The target is NLP/P60 from Chlorobium.

Target sequence: MQKFFVHVTQYFGTRYRSGGQTPAGFDCSGFVRFMFSKVFNMELPRSSREMAAIGNKIAKNELQPGDLVFFQTSGSRINHVGIFIGNDTFVHSSLTKGITEDQLKQNYYEKRFAGAVRLFDAYSGIKQKSAEIDSEPS

Starting minibinder sequence: SEKEKEQEKLRKELIAIFNKYYPKLKDPDIRSDVLYHYERHLSDIKEGKFTRKALENFLKQMKEIEEKDKRLQQ

Structure prediction before any mutation:
Amino acid sequence: MQKFFVHVTQYFGTRYRSGGQTPAGFDCSGFVRFMFSKVFNMELPRSSREMAAIGNKIAKNELQPGDLVFFQTSGSRINHVGIFIGNDTFVHSSLTKGITEDQLKQNYYEKRFAGAVRLFDAYSGIKQKSAEIDSEPS
Amino acid sequence: SEKEKEQEKLRKELIAIFNKYYPKLKDPDIRSDVLYHYERHLSDIKEGKFTRKALENFLKQMKEIEEKDKRLQQ
């Protein structure tokens, strides 16, 4: 997870671009897709809505770094995604700030939280780390 | 207050841009993303945080988004 934070900070401030999936510019799901491909060698679906349909559903009080967090406007469908990084904080592609951090307890995001998923096996991450010795999460 | 008057002016312009571009969009994922950005900006207006620069960026983004949406309809 420390290595994930290092990779994320390289992209802070990268501009928003609709349909963007590269450091030339990201939209919300394009950033998430890029990071998971780059850091975890995982190919995620393109849209936030599709991402919310995969992996294990995670309760808000059970979030761990690497979980995807989803938001929706005014009772509509899921339309925004970010990556939880611990300490109530998630990273995402913002139209005005580019890649940035925000807190789940901010009024806007708290009221619009629409779910979370974990894409790794919650118990070890065995899926893609066949050669490494597992360590205890905690 | 002058701050509240500026936010109301920006709100009216934001709504006008949204009403101009949003009905033209066809792709469901594009429409969904635009709704997020629009609501995010409306929230910033209520908090007095919205800026002329952010409004100009929204307009530029909406133009790019419309062009992308049209290409997806090819």
């Amino acid at each position: 997870m420390q290595k994930f934070f290092v990779h994320v900070t390289q992209y802070f401030g990268t501009r928003y671009r609709s349909g963007g999936q590269t450091p030339a510019g990201f939209d919300c799901s394009g950033f998430v897709r890029f990071m998971f491909s780059k850091v975890f060698n995982m190919e995620l679906p393109r849209s936030s809505r599709e991402m919310a349909a995969i992996g294990n559903k995670i309760a808000k009080n059970e979030l761990q770094p690497g979980d995807l967090v989803f938001f929706q406007t005014s009772g509509s469908r899921i339309n925004h995604v970010g990556i939880f990084i611990g300490n109530d904080t998630f990273v995402h592609s913002s139209l005005t700030k580019g890649i940035t951090e925000d807190q789940l307890k901010q009024n806007y995001y708290e009221k619009r939280f629409a779910g979370a998923v974990r894409l790794f096996d919650a118990y070890s991450g065995i899926k893609q780390k066949s050669a490494e010795i597992d360590s205890e999460p905690s | 207050s002058e701050k509240e008057k500026e936010q109301e002016k920006l709100r009216k312009e934001l709504i006008a841009i949204f009403n101009k571009y949003y009905p033209k969009l066809k792709d469901p994922d594009i429409r969904s993303d635009v709704l997020y950005h629009y609501e995010r900006h409306l929230s910033d207006i209520k908090e007095g945080k919205f800026t002329r620069k952010a409004l100009e960026n929204f307009l530029k983004q909406m133009k790019e988004i419309e062009e992308k949406d049209k290409r997806l309809q090819q």

Every structure and binding outcome here is a computed prediction, with no affinity measurement behind it.

Design 1 makes the mutations L35->Y, A54->R and F58->H in the starting binder, our first incumbent. By the model, it is far less likely to bind. The original residues only graze the target: L35, on helix 2, lies by the target's T73 and N79, while A54 and F58, on helix 3, lie by its T96 and L95. The variant has no reliable pose, so we cannot see which change is harmful, and all three are dropped.

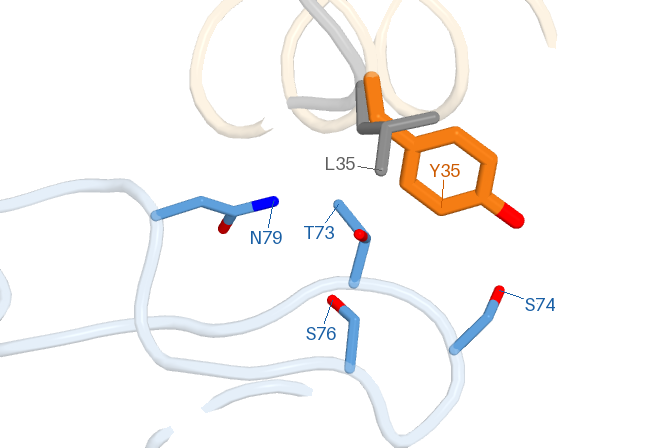
L35->Y overlaid on the earlier pose near target T73 and N79, with the old side chain gray, the new one orange and target residues blue. Only one of the repeated predictions is pictured each time, with dashes for its possible hydrogen bonds; the text counts only contacts that most of the models share.

Design 2 combines D33->P, Q61->F and E64->Q, and its predicted chance of binding falls sharply. In the incumbent, D33 sits near the like-charged target D27, Q61 hydrogen-bonds to the backbone of target Y16, and E64 forms a salt bridge with target R15. The model cannot place the variant with confidence. Phenylalanine cannot make that hydrogen bond, glutamine lacks the charge, and proline tends to disrupt helices, so any of them could contribute.

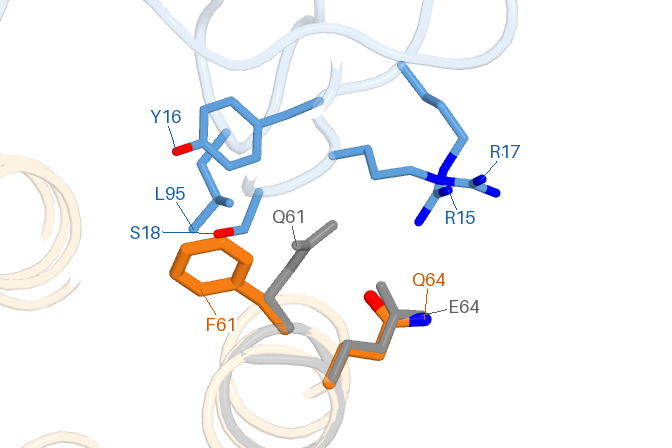
Q61->F and E64->Q overlaid on the earlier pose near target R15, Y16 and L95.

Design 3, with Q7->M and K68->H, is more likely to bind according to the model. Position 7, on helix 1, has no lasting target contact as either residue. On helix 3, K68 rested against the target's S18 and G19; histidine keeps the packing on S18 and adds a hydrogen bond to it. That bond is a plausible source of the gain, though the mutations are not tested apart. Both pass into the new incumbent.

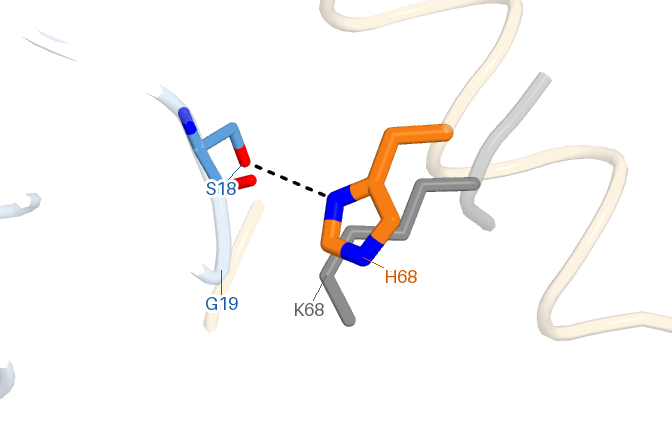
K68->H beside target S18 and G19.

Design 4 tries S32->Q, Q61->V and H68->Y. The model rates it much less likely to bind. The incumbent's S32 has a backbone hydrogen bond with target N79, while Q61 and H68 bond to the target's Y16 and S18. Valine has no polar group to offer, and the larger side chains at 32 and 68 may fit poorly. With no dependable pose, these remain guesses.

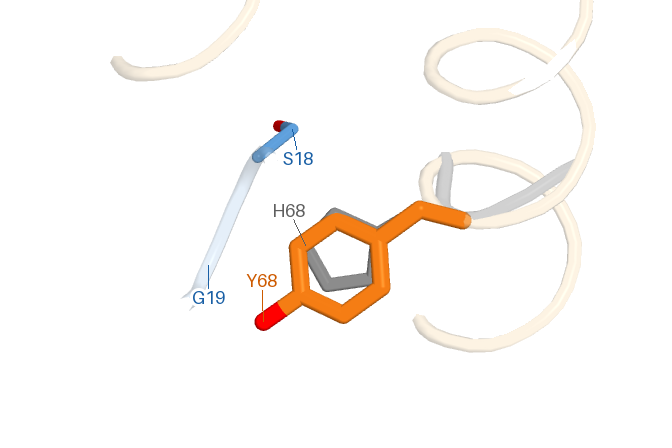
H68->Y overlaid on the earlier pose near target S18 and G19.

In design 5, D29->E, D33->K and Y36->L make binding far less likely by the model, and no convincing complex emerges. The binder's D29 had paired with target R49. Its Y36 had nestled among the target's T73, N79, H80, Y108 and Y109, hydrogen-bonding to H80 and Y109, and leucine probably cannot fill in for that ring. Lysine at 33 might seem a good match for target D27, but any benefit is invisible in this combination.

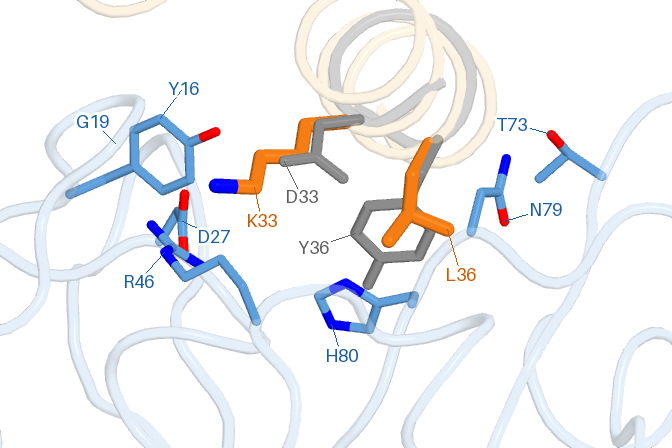
Y36->L and D33->K overlaid on the earlier pose near target D27, T73, N79 and H80.

Design 6 brings Y36->F, R40->A and I65->T, and the predicted likelihood of binding rises. F36 gives up the tyrosine's hydrogen bonds but keeps its packing partners and adds target F71, which suggests that the ring matters more than the hydroxyl. A40 still rests on target Y108, and T65 on target S18.

Elsewhere, the binder's S32 gains a hydrogen bond to N79, its L35 packs against T73 and its H37 against S94, while its N57 and H68 lose bonds to the L95 backbone and S18. No single mutation can claim the gain, and the incumbent takes all three.

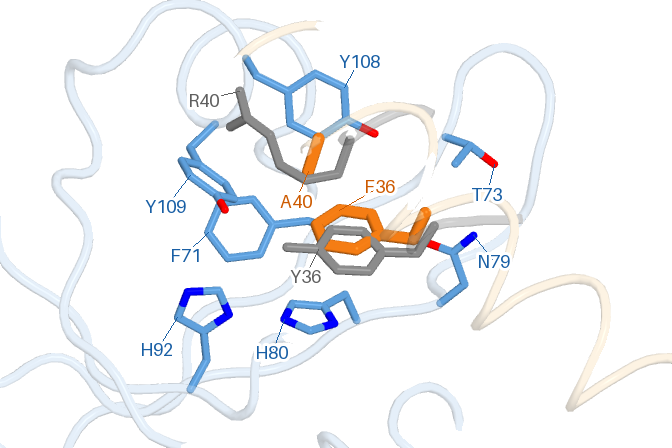
Y36->F and R40->A near target F71, H80, Y108 and Y109.

Design 7 pairs D33->K with F36->V. It comes out far less likely to bind, and the model finds no settled pose. The incumbent's D33 now hydrogen-bonds to target Y16, and F36 fills the pocket lined by the target's F71, H80 and Y109. Valine probably leaves much of that pocket empty. Both aliphatic replacements at 36 have come with K33, however, so the effects cannot be separated.

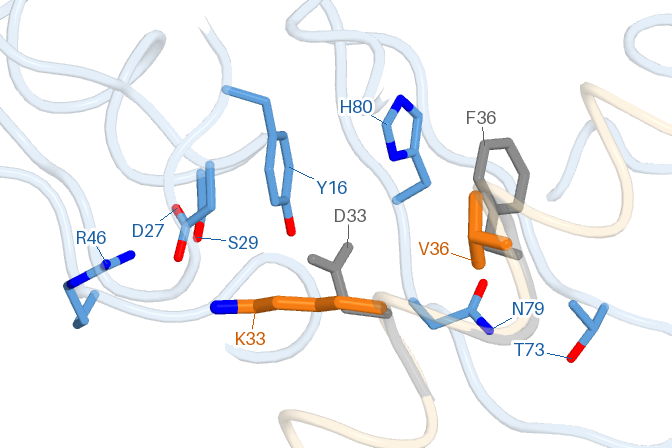
F36->V and D33->K overlaid on the earlier pose near target Y16, D27, N79 and H80.

With D29->N and E64->H, design 8 is much less likely to bind by the model. The binder's N29 loses the salt bridge to target R49 and finds no stable replacement. Its H64 leans on target R17 instead of pairing with R15. F36 and H68 gain backbone hydrogen bonds with the target, but these apparently do not make up for removing the acids that faced its arginines.

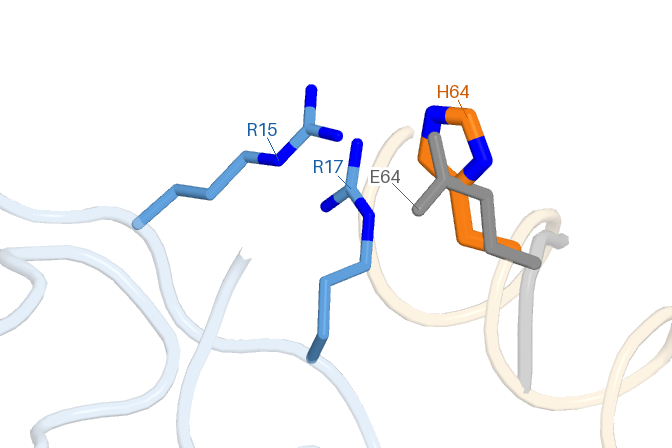
E64->H near target R15 and R17.

Design 9 introduces A40->E, K49->Q and F50->Y, and the model again finds binding far less likely. The binder's E40 gains hydrogen bonds with the target's Y108 and Y109, but brings its negative charge close to target D102, and neighboring E39 loses its bond to Y108. Loop positions 49 and 50 had little or no target contact and now have none that persists. New hydrogen bonds may not repay the cost of confining a charge near another of the same sign.

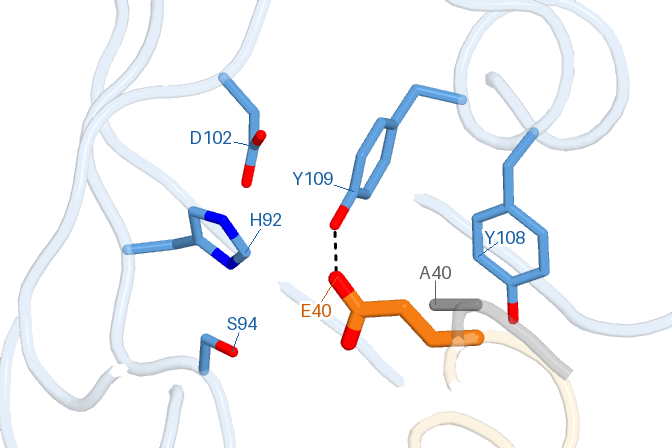
A40->E near target D102, Y108 and Y109.

Design 10 carries E39->F and S43->I. Its modelled prospects of binding drop steeply. In the incumbent, E39 lies against the target's T73 and Y108, hydrogen-bonds to Y108 and forms a salt bridge with R112; S43 also touches Y108. The variant cannot be docked reliably. Two bulkier hydrophobic side chains remove the polar interactions and may crowd that tyrosine.

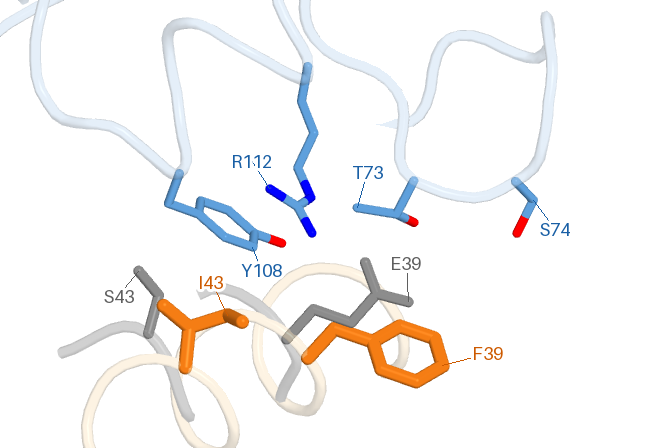
E39->F and S43->I overlaid on the earlier pose near target T73, Y108 and R112.

For design 11, the mutations are E39->I and F50->N, and binding is predicted to be far less likely. The pose is again uncertain. Like phenylalanine, isoleucine cannot reproduce E39's polar contacts with the target's Y108 and R112, which hints that they matter. The binder's F50 has no regular target contact, but replacing it could disturb the binder's own fold.

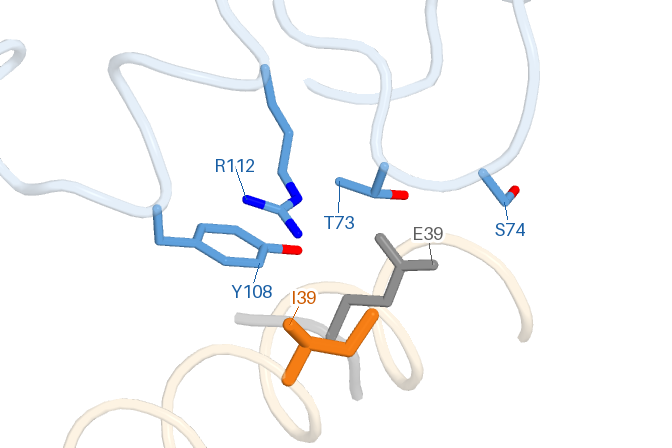
E39->I overlaid on the earlier pose near target T73, Y108 and R112.

Design 12 makes L35->V and F36->W, which leave it less likely to bind by the model. V35 still touches target T73. W36 keeps the phenylalanine's partners, reaches the target's Q72 and H92, and adds a backbone hydrogen bond with Y108. The contacts do not explain the decline. The larger ring may strain the fit, or valine may weaken the helix.

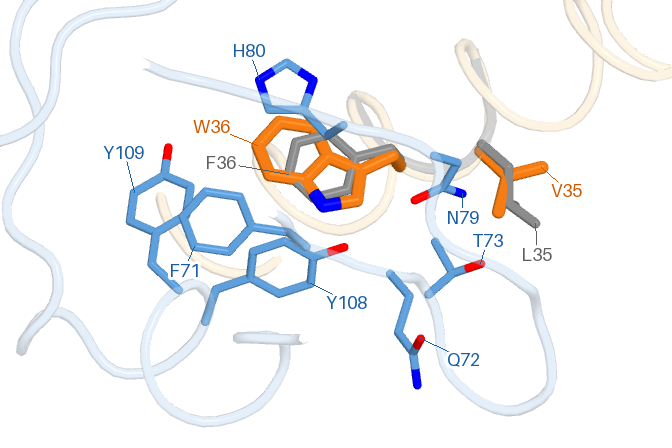
F36->W and L35->V near target F71, Q72, T73 and H80.

Design 13 tests L35->E with N57->H. The model judges it far less likely to bind. The binder's L35 had packed on target T73, whereas E35 only skims that area. Its N57 had packed on target T96 and hydrogen-bonded to that residue's backbone, whereas H57 merely brushes L95. Binder F58 also loses T96, and E39 its bond to Y108, so both helices seem to sit less snugly.

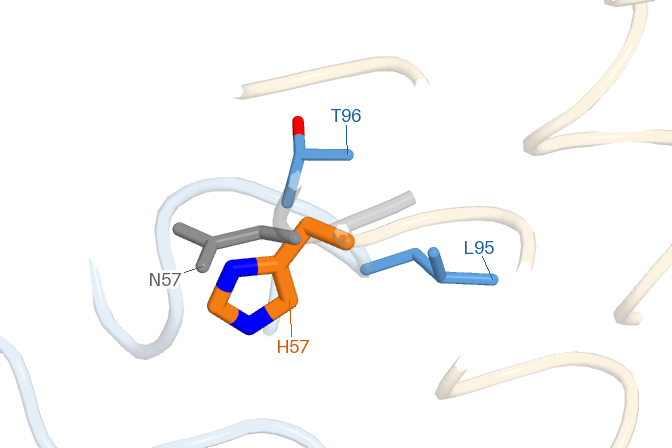
N57->H near target L95 and T96.

Design 14, with A40->K and F58->N, has a lower predicted chance of binding. K40 lies against the target's Y108 and Y109, but N58 gives up the phenylalanine's packing on target L95 and T96. The binder's D29 and N57 gain polar contacts, while its S32, L35 and H37 each lose an interaction. The missing hydrophobic cover over L95 is a reasonable suspect, as is the return of a long side chain at 40.

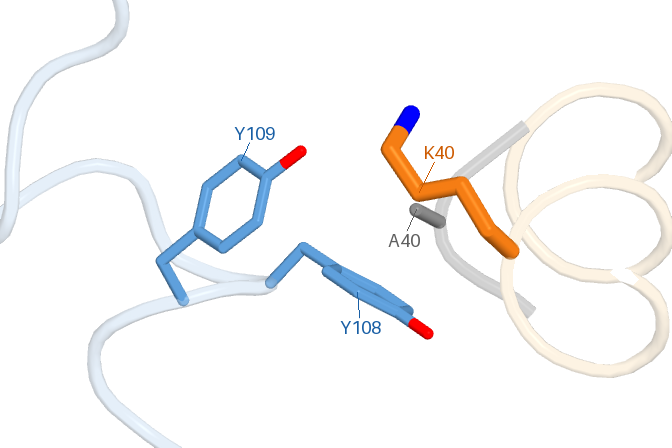
A40->K beside target Y108 and Y109.

Design 15 uses A40->D and F50->W and is, by the model, far less likely to bind. D40 forms hydrogen bonds with the target's Y108 and Y109, while W50 scarcely reaches target T96. As with glutamate at 40, the binder's E39 loses its bond to Y108. An acid may be poorly suited to this aromatic patch, although both such designs also change F50.

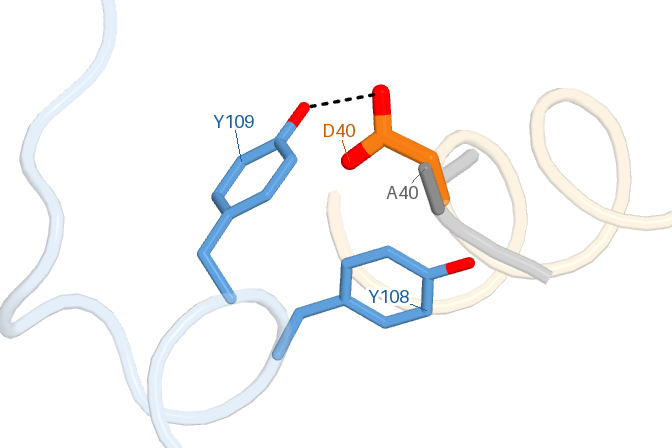
A40->D beside target Y108 and Y109.

Design 16 combines A40->M, N57->D and Q61->E. Predicted binding becomes much less likely, with no trustworthy pose. The incumbent's N57 and Q61 hydrogen-bond to the backbone of target T96 and Y16. Their amides can donate hydrogen bonds, which the charged carboxylates cannot. Methionine also adds bulk where alanine rested on target Y108, so several explanations remain open.

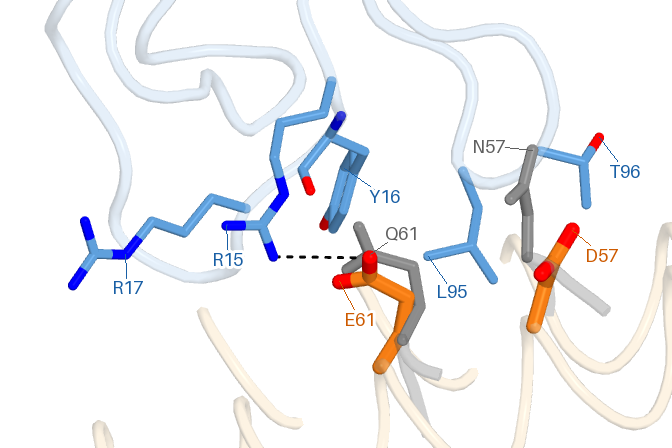
Q61->E and N57->D overlaid on the earlier pose near target Y16, L95 and T96.

In design 17, F50->Y and E64->R leave the binder far less likely to bind by the model, which cannot settle on a complex. Position 50 had no persistent target contact, but R64 puts a positive charge where glutamate paired with target R15. Glutamine, histidine and arginine at 64 have all accompanied large losses, consistent with a need for that salt bridge, though none is tested alone.

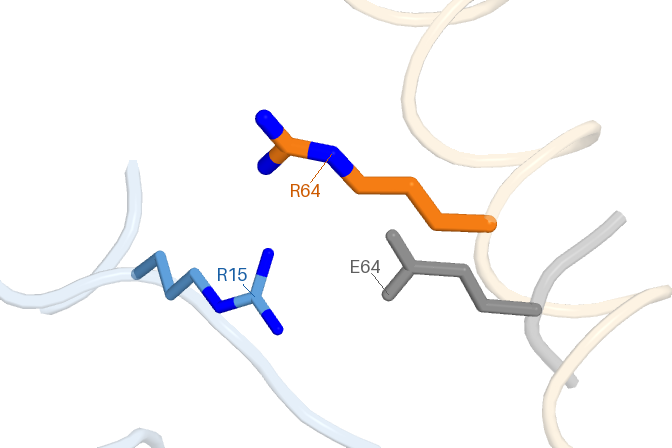
E64->R overlaid on the earlier pose near target R15.

Design 18 makes D33->S and A54->L. The model finds it far more likely to bind. S33 keeps the hydrogen bond to target Y16 without carrying a negative charge near target D27. L54 packs against the target's T96 and K97, where alanine hardly reached T96, and the binder's H68 regains hydrogen bonding to S18. Relief of repulsion and added hydrophobic packing may both help. The pair is carried into the new incumbent.

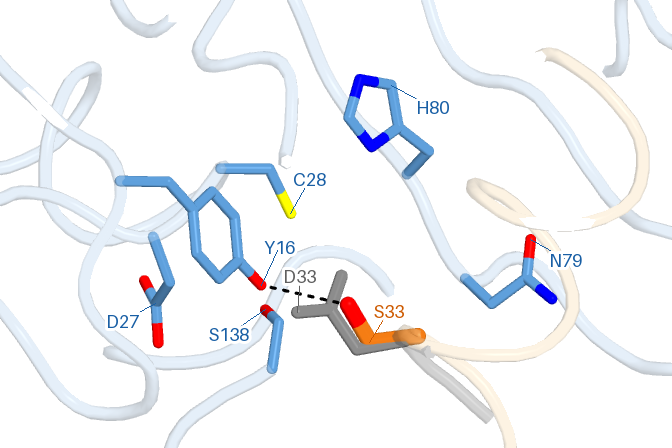
D33->S near target Y16, D27 and H80.

Design 19, with E8->A and Q61->A, is about as likely to bind as the incumbent, by the model. Position 8 stays out of steady contact. A61 still touches target L95 but loses the glutamine's packing and hydrogen bond with Y16. That bond therefore looks dispensable here, so earlier losses involving position 61 may reflect ill-fitting replacements or the accompanying mutations. The incumbent stays.

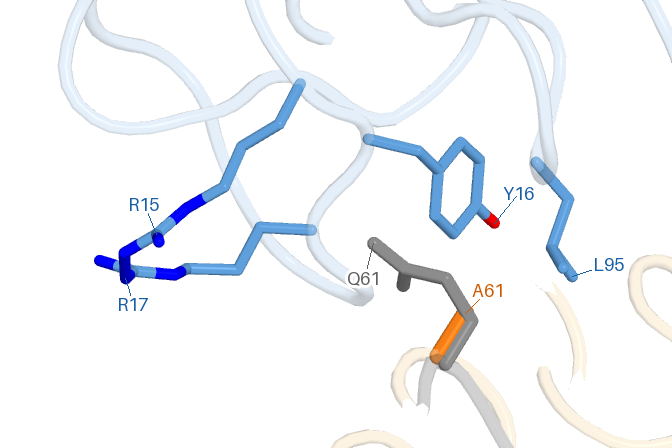
Q61->A near target Y16 and L95.

The best overall is design 18, which carries Q7->M, D33->S, Y36->F, R40->A, A54->L, I65->T and K68->H. It has a confidently modelled interface and is predicted to be far more likely to bind than the start.

Final sequence: SEKEKEMEKLRKELIAIFNKYYPKLKDPDIRSSVLFHYEAHLSDIKEGKFTRKLLENFLKQMKETEEHDKRLQQ

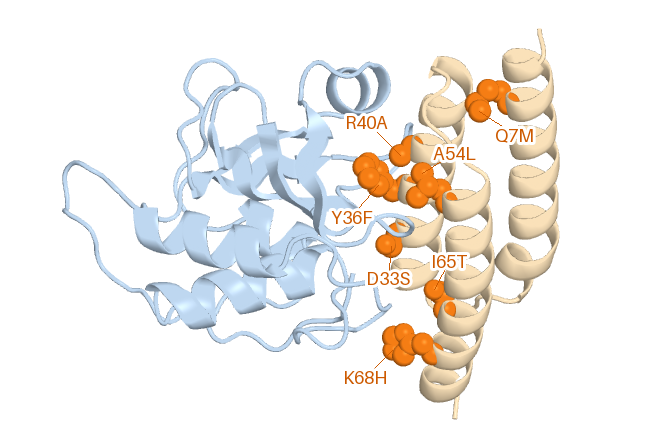
The final complex, with the target pale blue, the binder pale orange and side chains that differ from the start as orange spheres.

On binder helix 2, the predictions favor phenylalanine at 36, in the pocket formed by the target's F71, T73, N79, H80, Y108 and Y109. Around it they favor leucine at 35 against T73, glutamate at 39 and small residues at 40 and 43 against Y108, and a small neutral hydrogen-bonding residue at 33 facing Y16. The binder's S32 bonds to N79, and its H37 and H41 engage the target's L95 and T96.

On helix 3, they favor hydrophobic side chains at 54 and 58 against the target's L95 to K97 loop, asparagine at 57 for the T96 backbone, and threonine at 65 and histidine at 68 beside S18. Position 61 accepts glutamine or alanine. Acids at binder positions 29 and 64 pair with the target's R49 and R15.

The predictions argue against removing those acids, placing aliphatic residues or tryptophan at 36, making 39 hydrophobic, or putting charge or bulk at 40. Since every design changes several residues at once, each of these preferences is an inference from combinations.